Target, a winged helix-turn-helix domain-containing protein (possibly one domain of it): MHALARRDDPITSHQAAEEVEASGRAASQRQICLLEVWKNPGQTAAEIAAATGLERHVPSRRLPELRKARLVKSGPVRRCTVTGNPSMTWLPMRSEEVSA
Starting design, an antibody Fv with heavy chain HC and light chain LC: VH: EVQLVESGGGLIQPGGSLRLSCAASGLTISDHHMSWVRQAPGKGLEWVSVIFKQGVAGYADSVKGRFTISRDNSKNTLYLQMNSLRAEDTAVYYCARLFDYRGSWGQGTLVTVSS VL: DIQMTQSPSSLSASVGDRVTITCQASQDVGNYLNWYQQKPGKAPKLLIYDASNLKTGVPSRFSGSGSGTDFTFTISSLQPEDIATYYCQQNQTSEITFGQGTRLEIK

Predicted structure:
Amino acid sequence: MHALARRDDPITSHQAAEEVEASGRAASQRQICLLEVWKNPGQTAAEIAAATGLERHVPSRRLPELRKARLVKSGPVRRCTVTGNPSMTWLPMRSEEVSA
Amino acid sequence: EVQLVESGGGLIQPGGSLRLSCAASGLTISDHHMSWVRQAPGKGLEWVSVIFKQGVAGYADSVKGRFTISRDNSKNTLYLQMNSLRAEDTAVYYCARLFDYRGSWGQGTLVTVSS
Amino acid sequence: DIQMTQSPSSLSASVGDRVTITCQASQDVGNYLNWYQQKPGKAPKLLIYDASNLKTGVPSRFSGSGSGTDFTFTISSLQPEDIATYYCQQNQTSEITFGQGTRLEIK
């Protein structure tokens, strides 16, 4: 058996760079969503996408992440003006609301 | 005691730049949503900008693209970088907590933009 | 933007009078409505937060009420030190707006 030393596959280096770029995009998208929730509370994810110019389904992924971080909360369900469907609305987490 | 102390105001010509500072004591700037509010002489209060504790910034349309809010957490200081100043930017500038029941305001710093 | 319209723009009253100032929002702000007092040359001072809550250390002659779009600020018995301009302010949205102010004078 020969233990020919193989160099690391260039694909592994490209995968790492792609993951860094994707995490940077997600962080930027979360900031855009958070500001929009504060600017216009009570929108659906699709309405936030329309208002911010984000791709239609991006806020659907980012807003739950912001809720997990306790930066936004879910609001009442109502009909979305973009889709016509009942959808969750999104509200900012205000500092007074986190006190017991 | 919470104190907010603004500085950096003065007389500047149109098109000039200034940076305002708001030094805080008795609170940690990064734990709060912090705002700049201005008041032209003899006029009402006008919101200018906010930086949320998460670091996201928002601006009034009248200053968007010319003003930048920021903070330096190691100095516990809020900033407003003002570029491309116009006569209508003449005002007393306050730093304030507008989303907090404690309602802290500084005493303000005067910016005068005049030929 | 949510416009805040105060009434009246100015008023004159005697010591001991009950003073009422109103504020109307152009859209529903819930109870996210604050009242400020500003004396000449001074920063605004928060008196009432969230429509009706008296800030600690503010005299009990000051009160606030209302929700949604219509809000009222009251001084139950006007004192000489209450000469000031009063502002309402909504913080429902990040684009904060203030009323135009009400200048209060003593006769």

Residues were numbered sequentially along each chain shown. Every structure and every verdict on binding here was calculated; nothing was measured at the bench.

The site on the target joined helical residues Q31, L34, L35, W38, K39, S95 and E96 to loop residues P41, L71 and R94. It offered a greasy patch around a tryptophan, with charged groups at its edge. In the starting model, HC H33, F52 and F99 all lay against target W38. HC Q54 sat on L34 and L71, and HC V56 on Q31 and L35. On the light chain, Y32 covered target R94, N91 hydrogen-bonded to it, S94 held W38 through a backbone-to-backbone hydrogen bond, and E95 formed a salt bridge with K39. HC K64 sat near K39, a pairing of like charges.

Each round tested one or more swaps on the working design, meaning the best design so far.

## Round 1: HC F52Y + HC G58A

Should the binder carry HC F52Y + HC G58A, its affinity for the target was predicted to fall by a large margin. Both swaps were dropped. In CDR-H2, F52 had rested on target W38, while G58 only grazed L35. The variant's pose was too uncertain to read new contacts from. Tyrosine adds a polar hydroxyl to the ring, which may have suited this greasy spot poorly, but the alanine was tested alongside it and the two effects can't be separated.

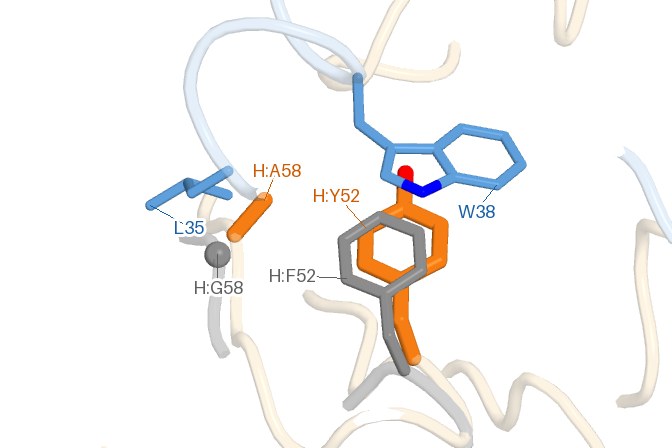
HC F52Y and HC G58A laid onto the earlier design's pose near target L35 and W38, with old side chains gray, new ones orange and the target's residues blue. These views use one predicted model apiece and draw its polar contacts as dashes; the text counts only contacts that most of the models share.

## Round 2: HC Q54I + LC N91H

Binding with HC Q54I + LC N91H was predicted to worsen, and the working design stayed as it was. Q54, in CDR-H2, had covered both target L34 and L71; isoleucine kept only L71. In CDR-L3, H91 kept the backbone hydrogen bond to target R94 but lost the additional one N91 had made. Neighboring LC Q92 picked up a hydrogen bond to R94, which evidently didn't make up the difference. The smaller contact area at L34 may have contributed.

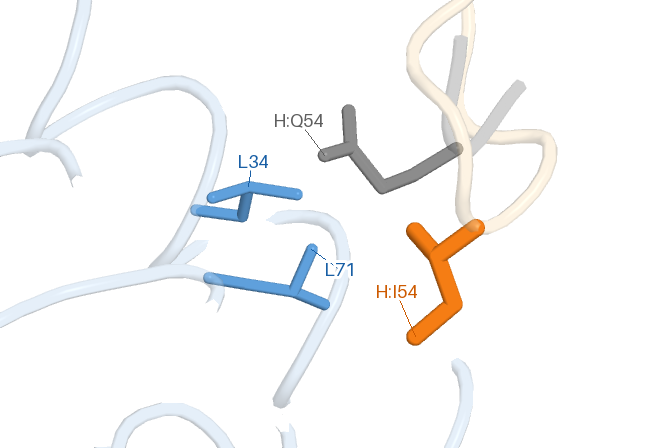
HC Q54I beside target L34 and L71.

## Round 3: HC F99Y

The HC F99Y variant was predicted to have lower affinity for the target than the working design, so F99 stayed. This CDR-H3 residue lay against target W38 before the swap, and the tyrosine did the same after it. The listed contacts therefore don't explain the loss. One possibility is that the added hydroxyl was a poor fit for a mostly nonpolar contact.

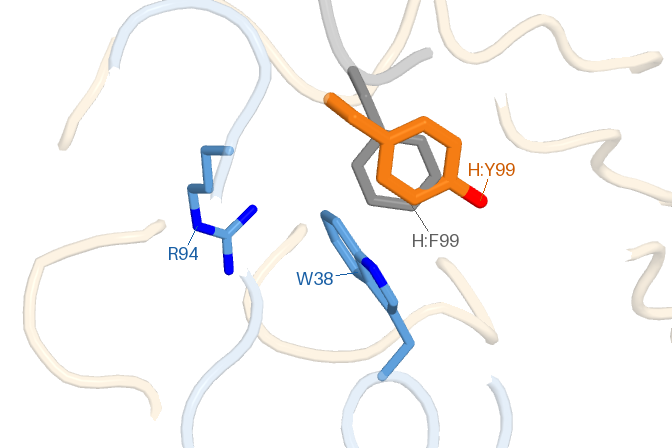
HC F99Y near target W38 and R94.

## Round 4: LC S94N + LC E95I

The LC S94N + LC E95I variant's predicted grip on the target was far looser than before, and neither swap was carried forward. These CDR-L3 neighbors had done different jobs: S94 held target W38 by backbone hydrogen bonding and close contact, and E95 paired its negative charge with K39. The new model gave no reliable placement. Isoleucine has no charge to offer a lysine, a likely part of the loss, though the asparagine may have mattered as well.

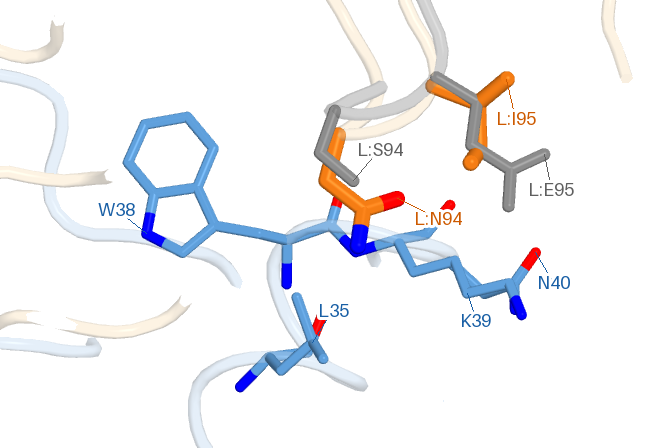
LC S94N and LC E95I laid onto the earlier design's pose near target L35, W38, K39 and N40.

## Round 5: HC V56P + LC N91D

Should the binder carry HC V56P + LC N91D, its affinity for the target was predicted to rise. Both swaps entered the working design. In CDR-H2, P56 still touched target Q31 but let go of L35, which nearby HC F52 now reached. In CDR-L3, D91 kept the backbone hydrogen bond to R94 and added a salt bridge to it. That pairing of opposite charges plausibly helped, but the proline's share is unknown.

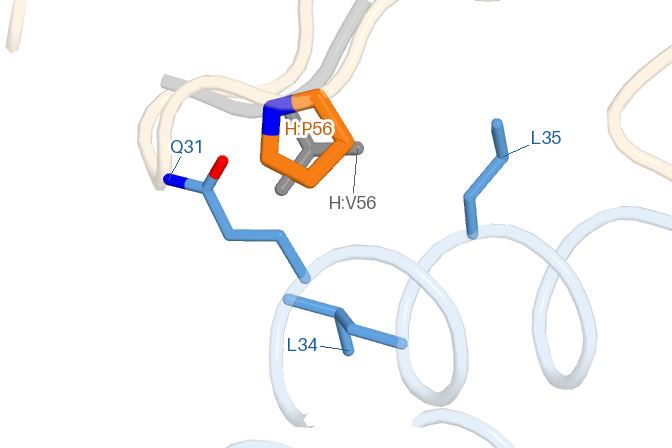
HC V56P near target Q31, L34 and L35.

## Round 6: HC Q54M + HC F99Q

Binding with HC Q54M + HC F99Q was predicted to worsen severely, and both swaps were discarded. Q54 had spanned target L34 and L71, and F99 had lain on W38. No trustworthy pose emerged for the variant, so its contacts remain unknown. Glutamine replaces an aromatic ring with a polar chain, which probably suited W38 less well. The methionine's effect can't be told apart from it.

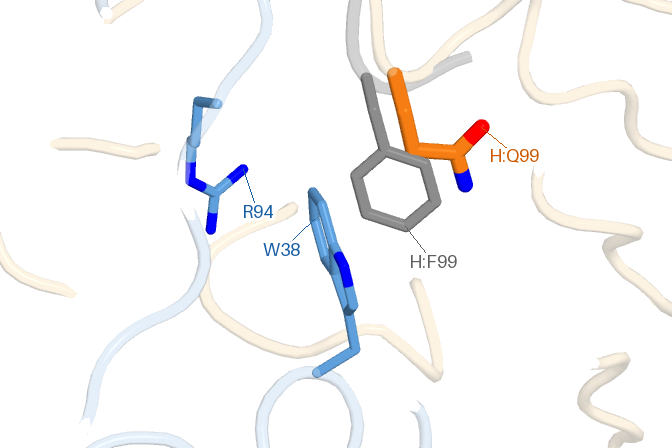
HC F99Q laid onto the earlier design's pose near target W38 and R94.

## Round 7: HC G55N + HC G58P + LC E95D

The HC G55N + HC G58P + LC E95D variant was predicted to have far lower target affinity than the working design, which was left unchanged. N55 brushed target Q31 much as G55 had. P58 gained contact with L35 and K39, and HC P56 also reached L35, while HC F52 lost it. LC D50 no longer sat near E96, a like-charged neighbor. Against those changes, D95 only skimmed K39, and the salt bridge was gone. Aspartate is one carbon shorter than glutamate, so reach may have been the problem, though three swaps were in play.

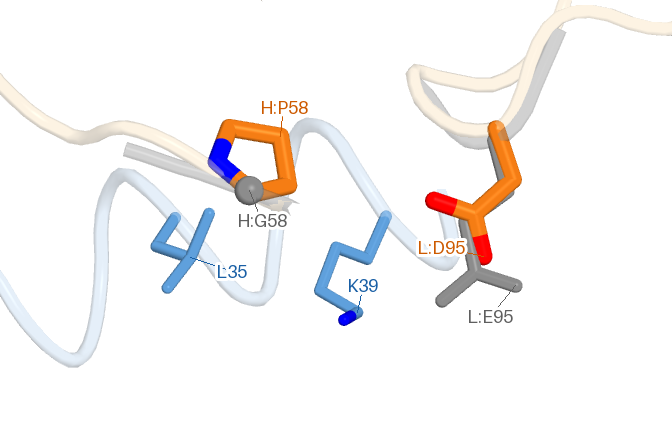
HC G58P and LC E95D near target L35 and K39.

## Round 8: LC Q92Y

The LC Q92Y variant's predicted grip on the target was tighter than before, and Y92 joined the working design. Q92, in CDR-L3, had offered only a backbone hydrogen bond to target R94. Tyrosine kept that bond and laid its side chain against P41. As the only swap in the round, it can take the credit. The likely reason is the added contact between an aromatic ring and a proline.

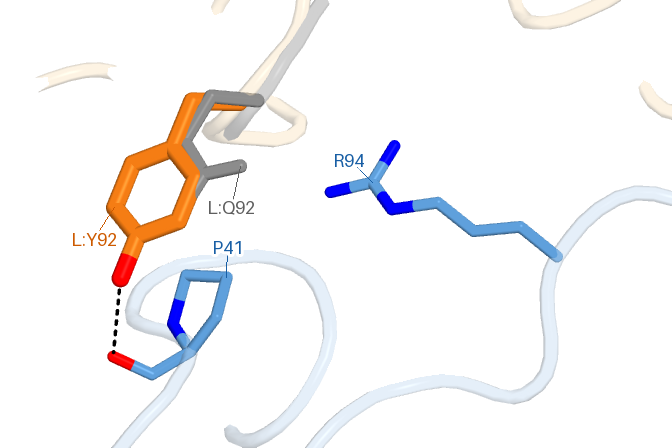
LC Q92Y near target P41 and R94.

## Round 9: LC S94V

Should the binder carry LC S94V, its affinity for the target was predicted to fall by a large margin. Serine stayed. Valine kept the backbone hydrogen bond to target W38 and the contact with it, and even touched K39. Yet neighboring LC E95 lost its salt bridge with K39. The bulkier, nonpolar side chain may have disturbed that charge pair, which would make the extra contact a bad trade.

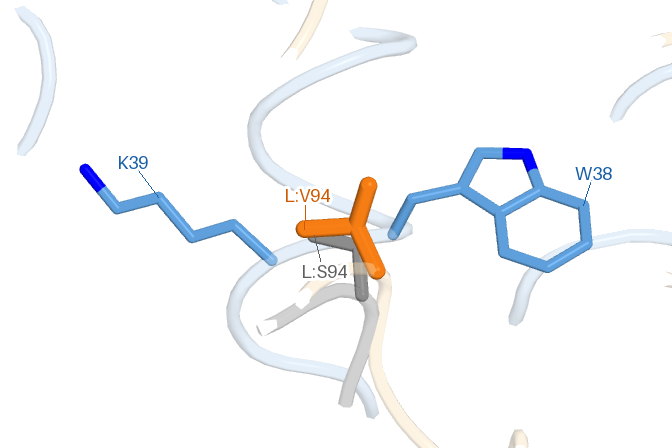
LC S94V near target W38 and K39.

## Round 10: HC G58E + LC Y32R + LC D91Q

Binding with HC G58E + LC Y32R + LC D91Q was predicted to worsen severely, and none of the three was kept. G58 had only grazed target L35. Y32, in CDR-L1, had covered R94, and D91 had held R94 by a backbone hydrogen bond. The variant couldn't be placed with confidence. Arginine at 32 would put a positive charge near positive R94, a plausible handicap, but the round doesn't isolate it.

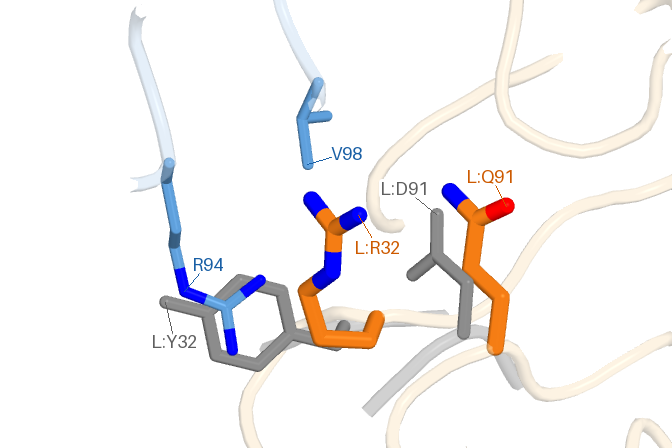
LC Y32R and LC D91Q near target R94 and V98.

## Round 11: HC F99Y + LC S94V

The HC F99Y + LC S94V variant was predicted to have far lower target affinity than the working design, so F99 and S94 both remained. Each swap had already been predicted to hurt when tried alone. Together they altered two residues that met target W38, one from each chain, and the model no longer settled on a dependable pose. The result fits the earlier rounds without revealing any new cause.

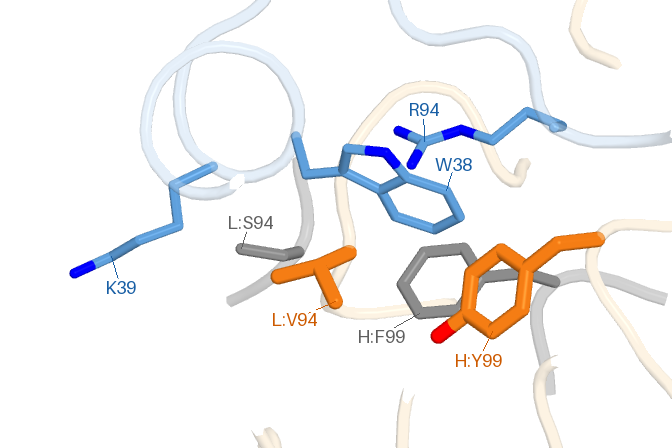
LC S94V and HC F99Y near target W38, K39 and R94.

## Round 12: HC G58S + HC Y101R + LC D91R

The HC G58S + HC Y101R + LC D91R variant's predicted grip on the target was tighter than before, and all three swaps were carried forward. HC R101, in CDR-H3, now lay against target E96, where Y101 had made no steady contact. LC R91 kept the backbone hydrogen bond to R94 and formed a salt bridge with E96, despite sitting near R94's like charge. S58 lost G58's faint touch on L35, HC P56 regained L35, and HC H33 drew back from W38. Two positive residues near E96 plausibly helped, though no single swap can be credited.

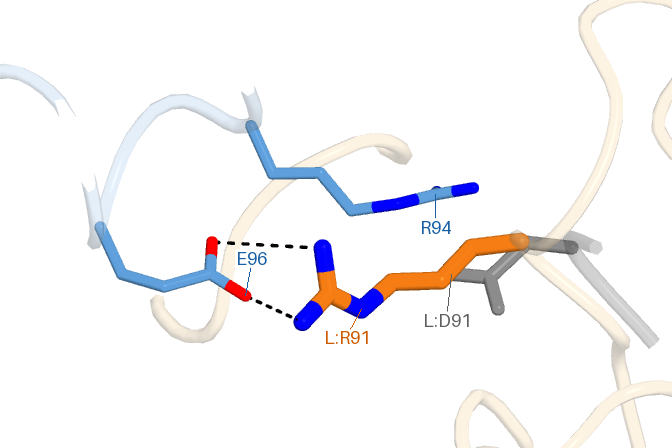
LC D91R near target R94 and E96.

## Round 13: LC Y32E + LC Y92K

Should the binder carry LC Y32E + LC Y92K, its affinity for the target was predicted to fall by a large margin. Both tyrosines stayed. Y32 had covered target R94, while Y92 had rested on P41 and held R94 through its backbone. The new pose was too doubtful to interpret. Glutamate's charge is opposite to R94's, yet the pair still failed; losing two aromatic rings may have cost more than that charge could return.

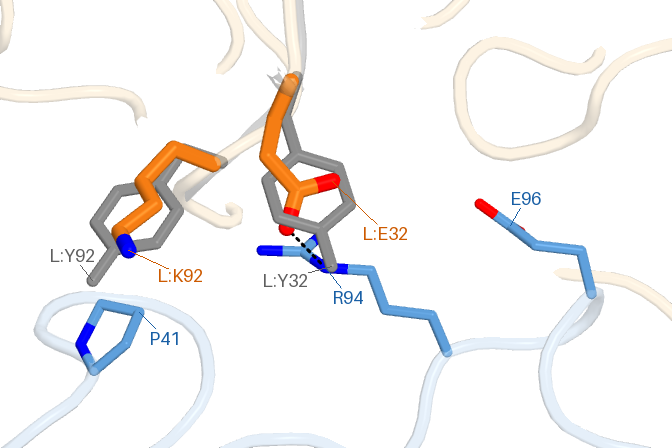
LC Y92K and LC Y32E near target P41, R94 and E96.

## Round 14: HC F52V + HC P56N + LC Y32R

Binding with HC F52V + HC P56N + LC Y32R was predicted to worsen severely, and the working design stood. F52 had covered target L35 and W38, P56 had touched Q31 and L35, and Y32 had lain on R94. No contacts could be read for the replacements, since the pose was unreliable. Valine is smaller than phenylalanine and has no ring, so it probably covered W38 less well. The other two swaps may have done as much harm.

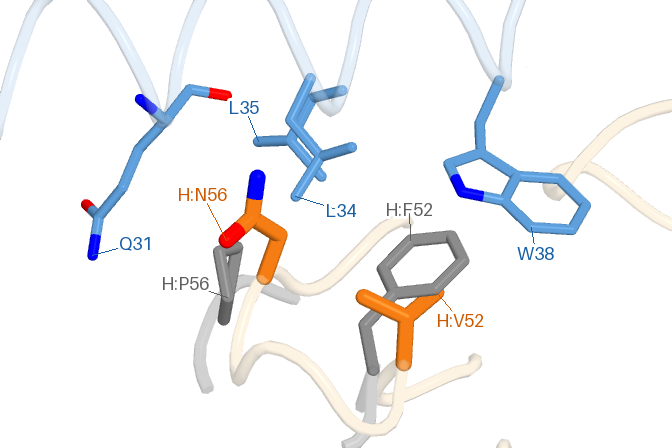
HC P56N and HC F52V laid onto the earlier design's pose near target Q31, L34, L35 and W38.

## Round 15: HC H33L + HC Q54F + LC R91N

The HC H33L + HC Q54F + LC R91N variant was predicted to have lower target affinity than the working design, and all three swaps were dropped. L33, in CDR-H1, settled onto target W38, where H33 had only skimmed W38 and S95. F54 kept L71 but lost L34. N91 kept the backbone hydrogen bond to R94 but gave up the salt bridge with E96. LC T93 gained contact with K39, and LC D50 moved away from like-charged E96. The missing salt bridge is a likely contributor, not a proven one.

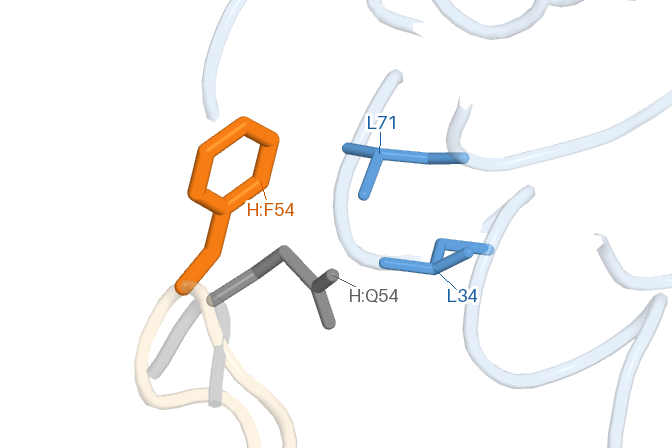
HC Q54F near target L34 and L71.

## Round 16: HC R101K + LC Y92Q

The HC R101K + LC Y92Q variant's predicted grip on the target was far looser than before, so R101 and Y92 stayed. Lysine kept the positive charge but made no steady contact with the target, whereas R101 had lain against E96. Q92 lost P41, though it kept the backbone hydrogen bond to R94 and added another; LC Y32 gained one to R94 too. Those extra polar contacts evidently didn't offset the losses at E96 and P41.

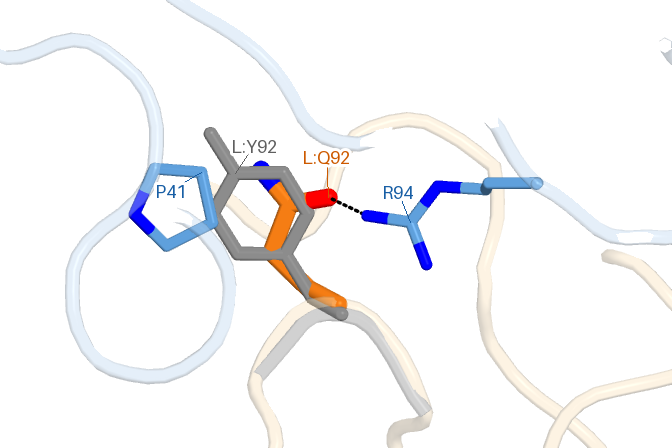
LC Y92Q near target P41 and R94.

## Round 17: HC F99V + LC Y92T + LC E95V

Should the binder carry HC F99V + LC Y92T + LC E95V, its affinity for the target was predicted to fall by a large margin. None of the three was adopted. F99 had lain on target W38, Y92 on P41, and E95 had paired with K39. The variant had no dependable pose. The swaps removed two aromatic rings and one negative charge, a plausible reason for the drop, but their shares can't be divided.

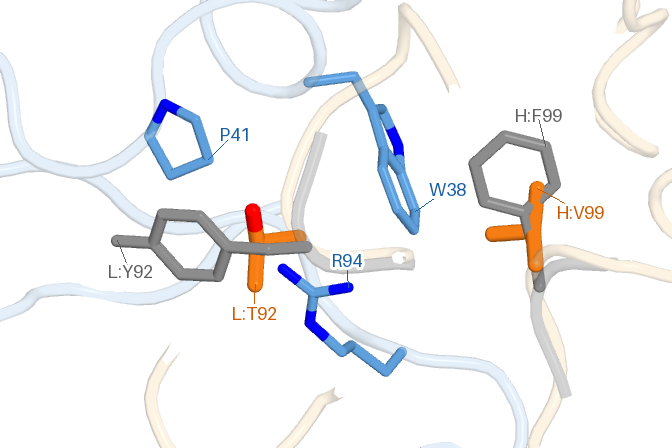
LC Y92T and HC F99V laid onto the earlier design's pose near target W38, P41 and R94.

## The final design

The best design was the one reached in round 12. It carried HC V56P, G58S and Y101R with LC N91R and Q92Y, and its predicted affinity was far higher than the starting design's.

Final design: VH: EVQLVESGGGLIQPGGSLRLSCAASGLTISDHHMSWVRQAPGKGLEWVSVIFKQGPASYADSVKGRFTISRDNSKNTLYLQMNSLRAEDTAVYYCARLFDRRGSWGQGTLVTVSS VL: DIQMTQSPSSLSASVGDRVTITCQASQDVGNYLNWYQQKPGKAPKLLIYDASNLKTGVPSRFSGSGSGTDFTFTISSLQPEDIATYYCQQRYTSEITFGQGTRLEIK

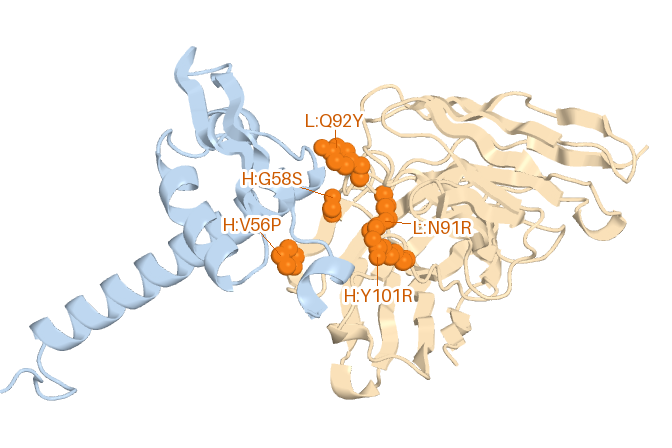
The whole final complex, with the target pale blue, the binder pale orange and the side chains that differ from the start shown as orange spheres.

## What this target wants from a binder

The predictions favor aromatic side chains around target W38. HC F52 and F99 served there, and every replacement tried lost ground, though only F99Y was tested alone. LC S94 also belonged at W38: valine alone was strongly disfavored, so a small side chain looks safest.

At target K39, the predictions favor glutamate at LC 95. Aspartate, isoleucine and valine all appeared in losing combinations. At R94 and P41, they favor tyrosine at LC 32 and 92. The gain from Y92 was isolated; the case for Y32 rests on combinations.

Target E96 seems to welcome positive charge, with arginine at HC 101 and LC 91, although those arrived together with G58S. Lysine at HC 101 lost the contact, so charge without reach may not be enough. At LC 91, aspartate also appeared in an improving pair, through R94 instead, so a charged side chain with an opposite partner looks better there than a neutral one.

Glutamine at HC 54 spanned L34 and L71 better than isoleucine or phenylalanine, and proline at HC 56 came in with a gain, though neither effect was isolated. What the predictions advise against is trading the rings at W38 for smaller or more polar groups, breaking the K39 salt bridge, or counting an added contact as a gain before checking what its neighbors lose.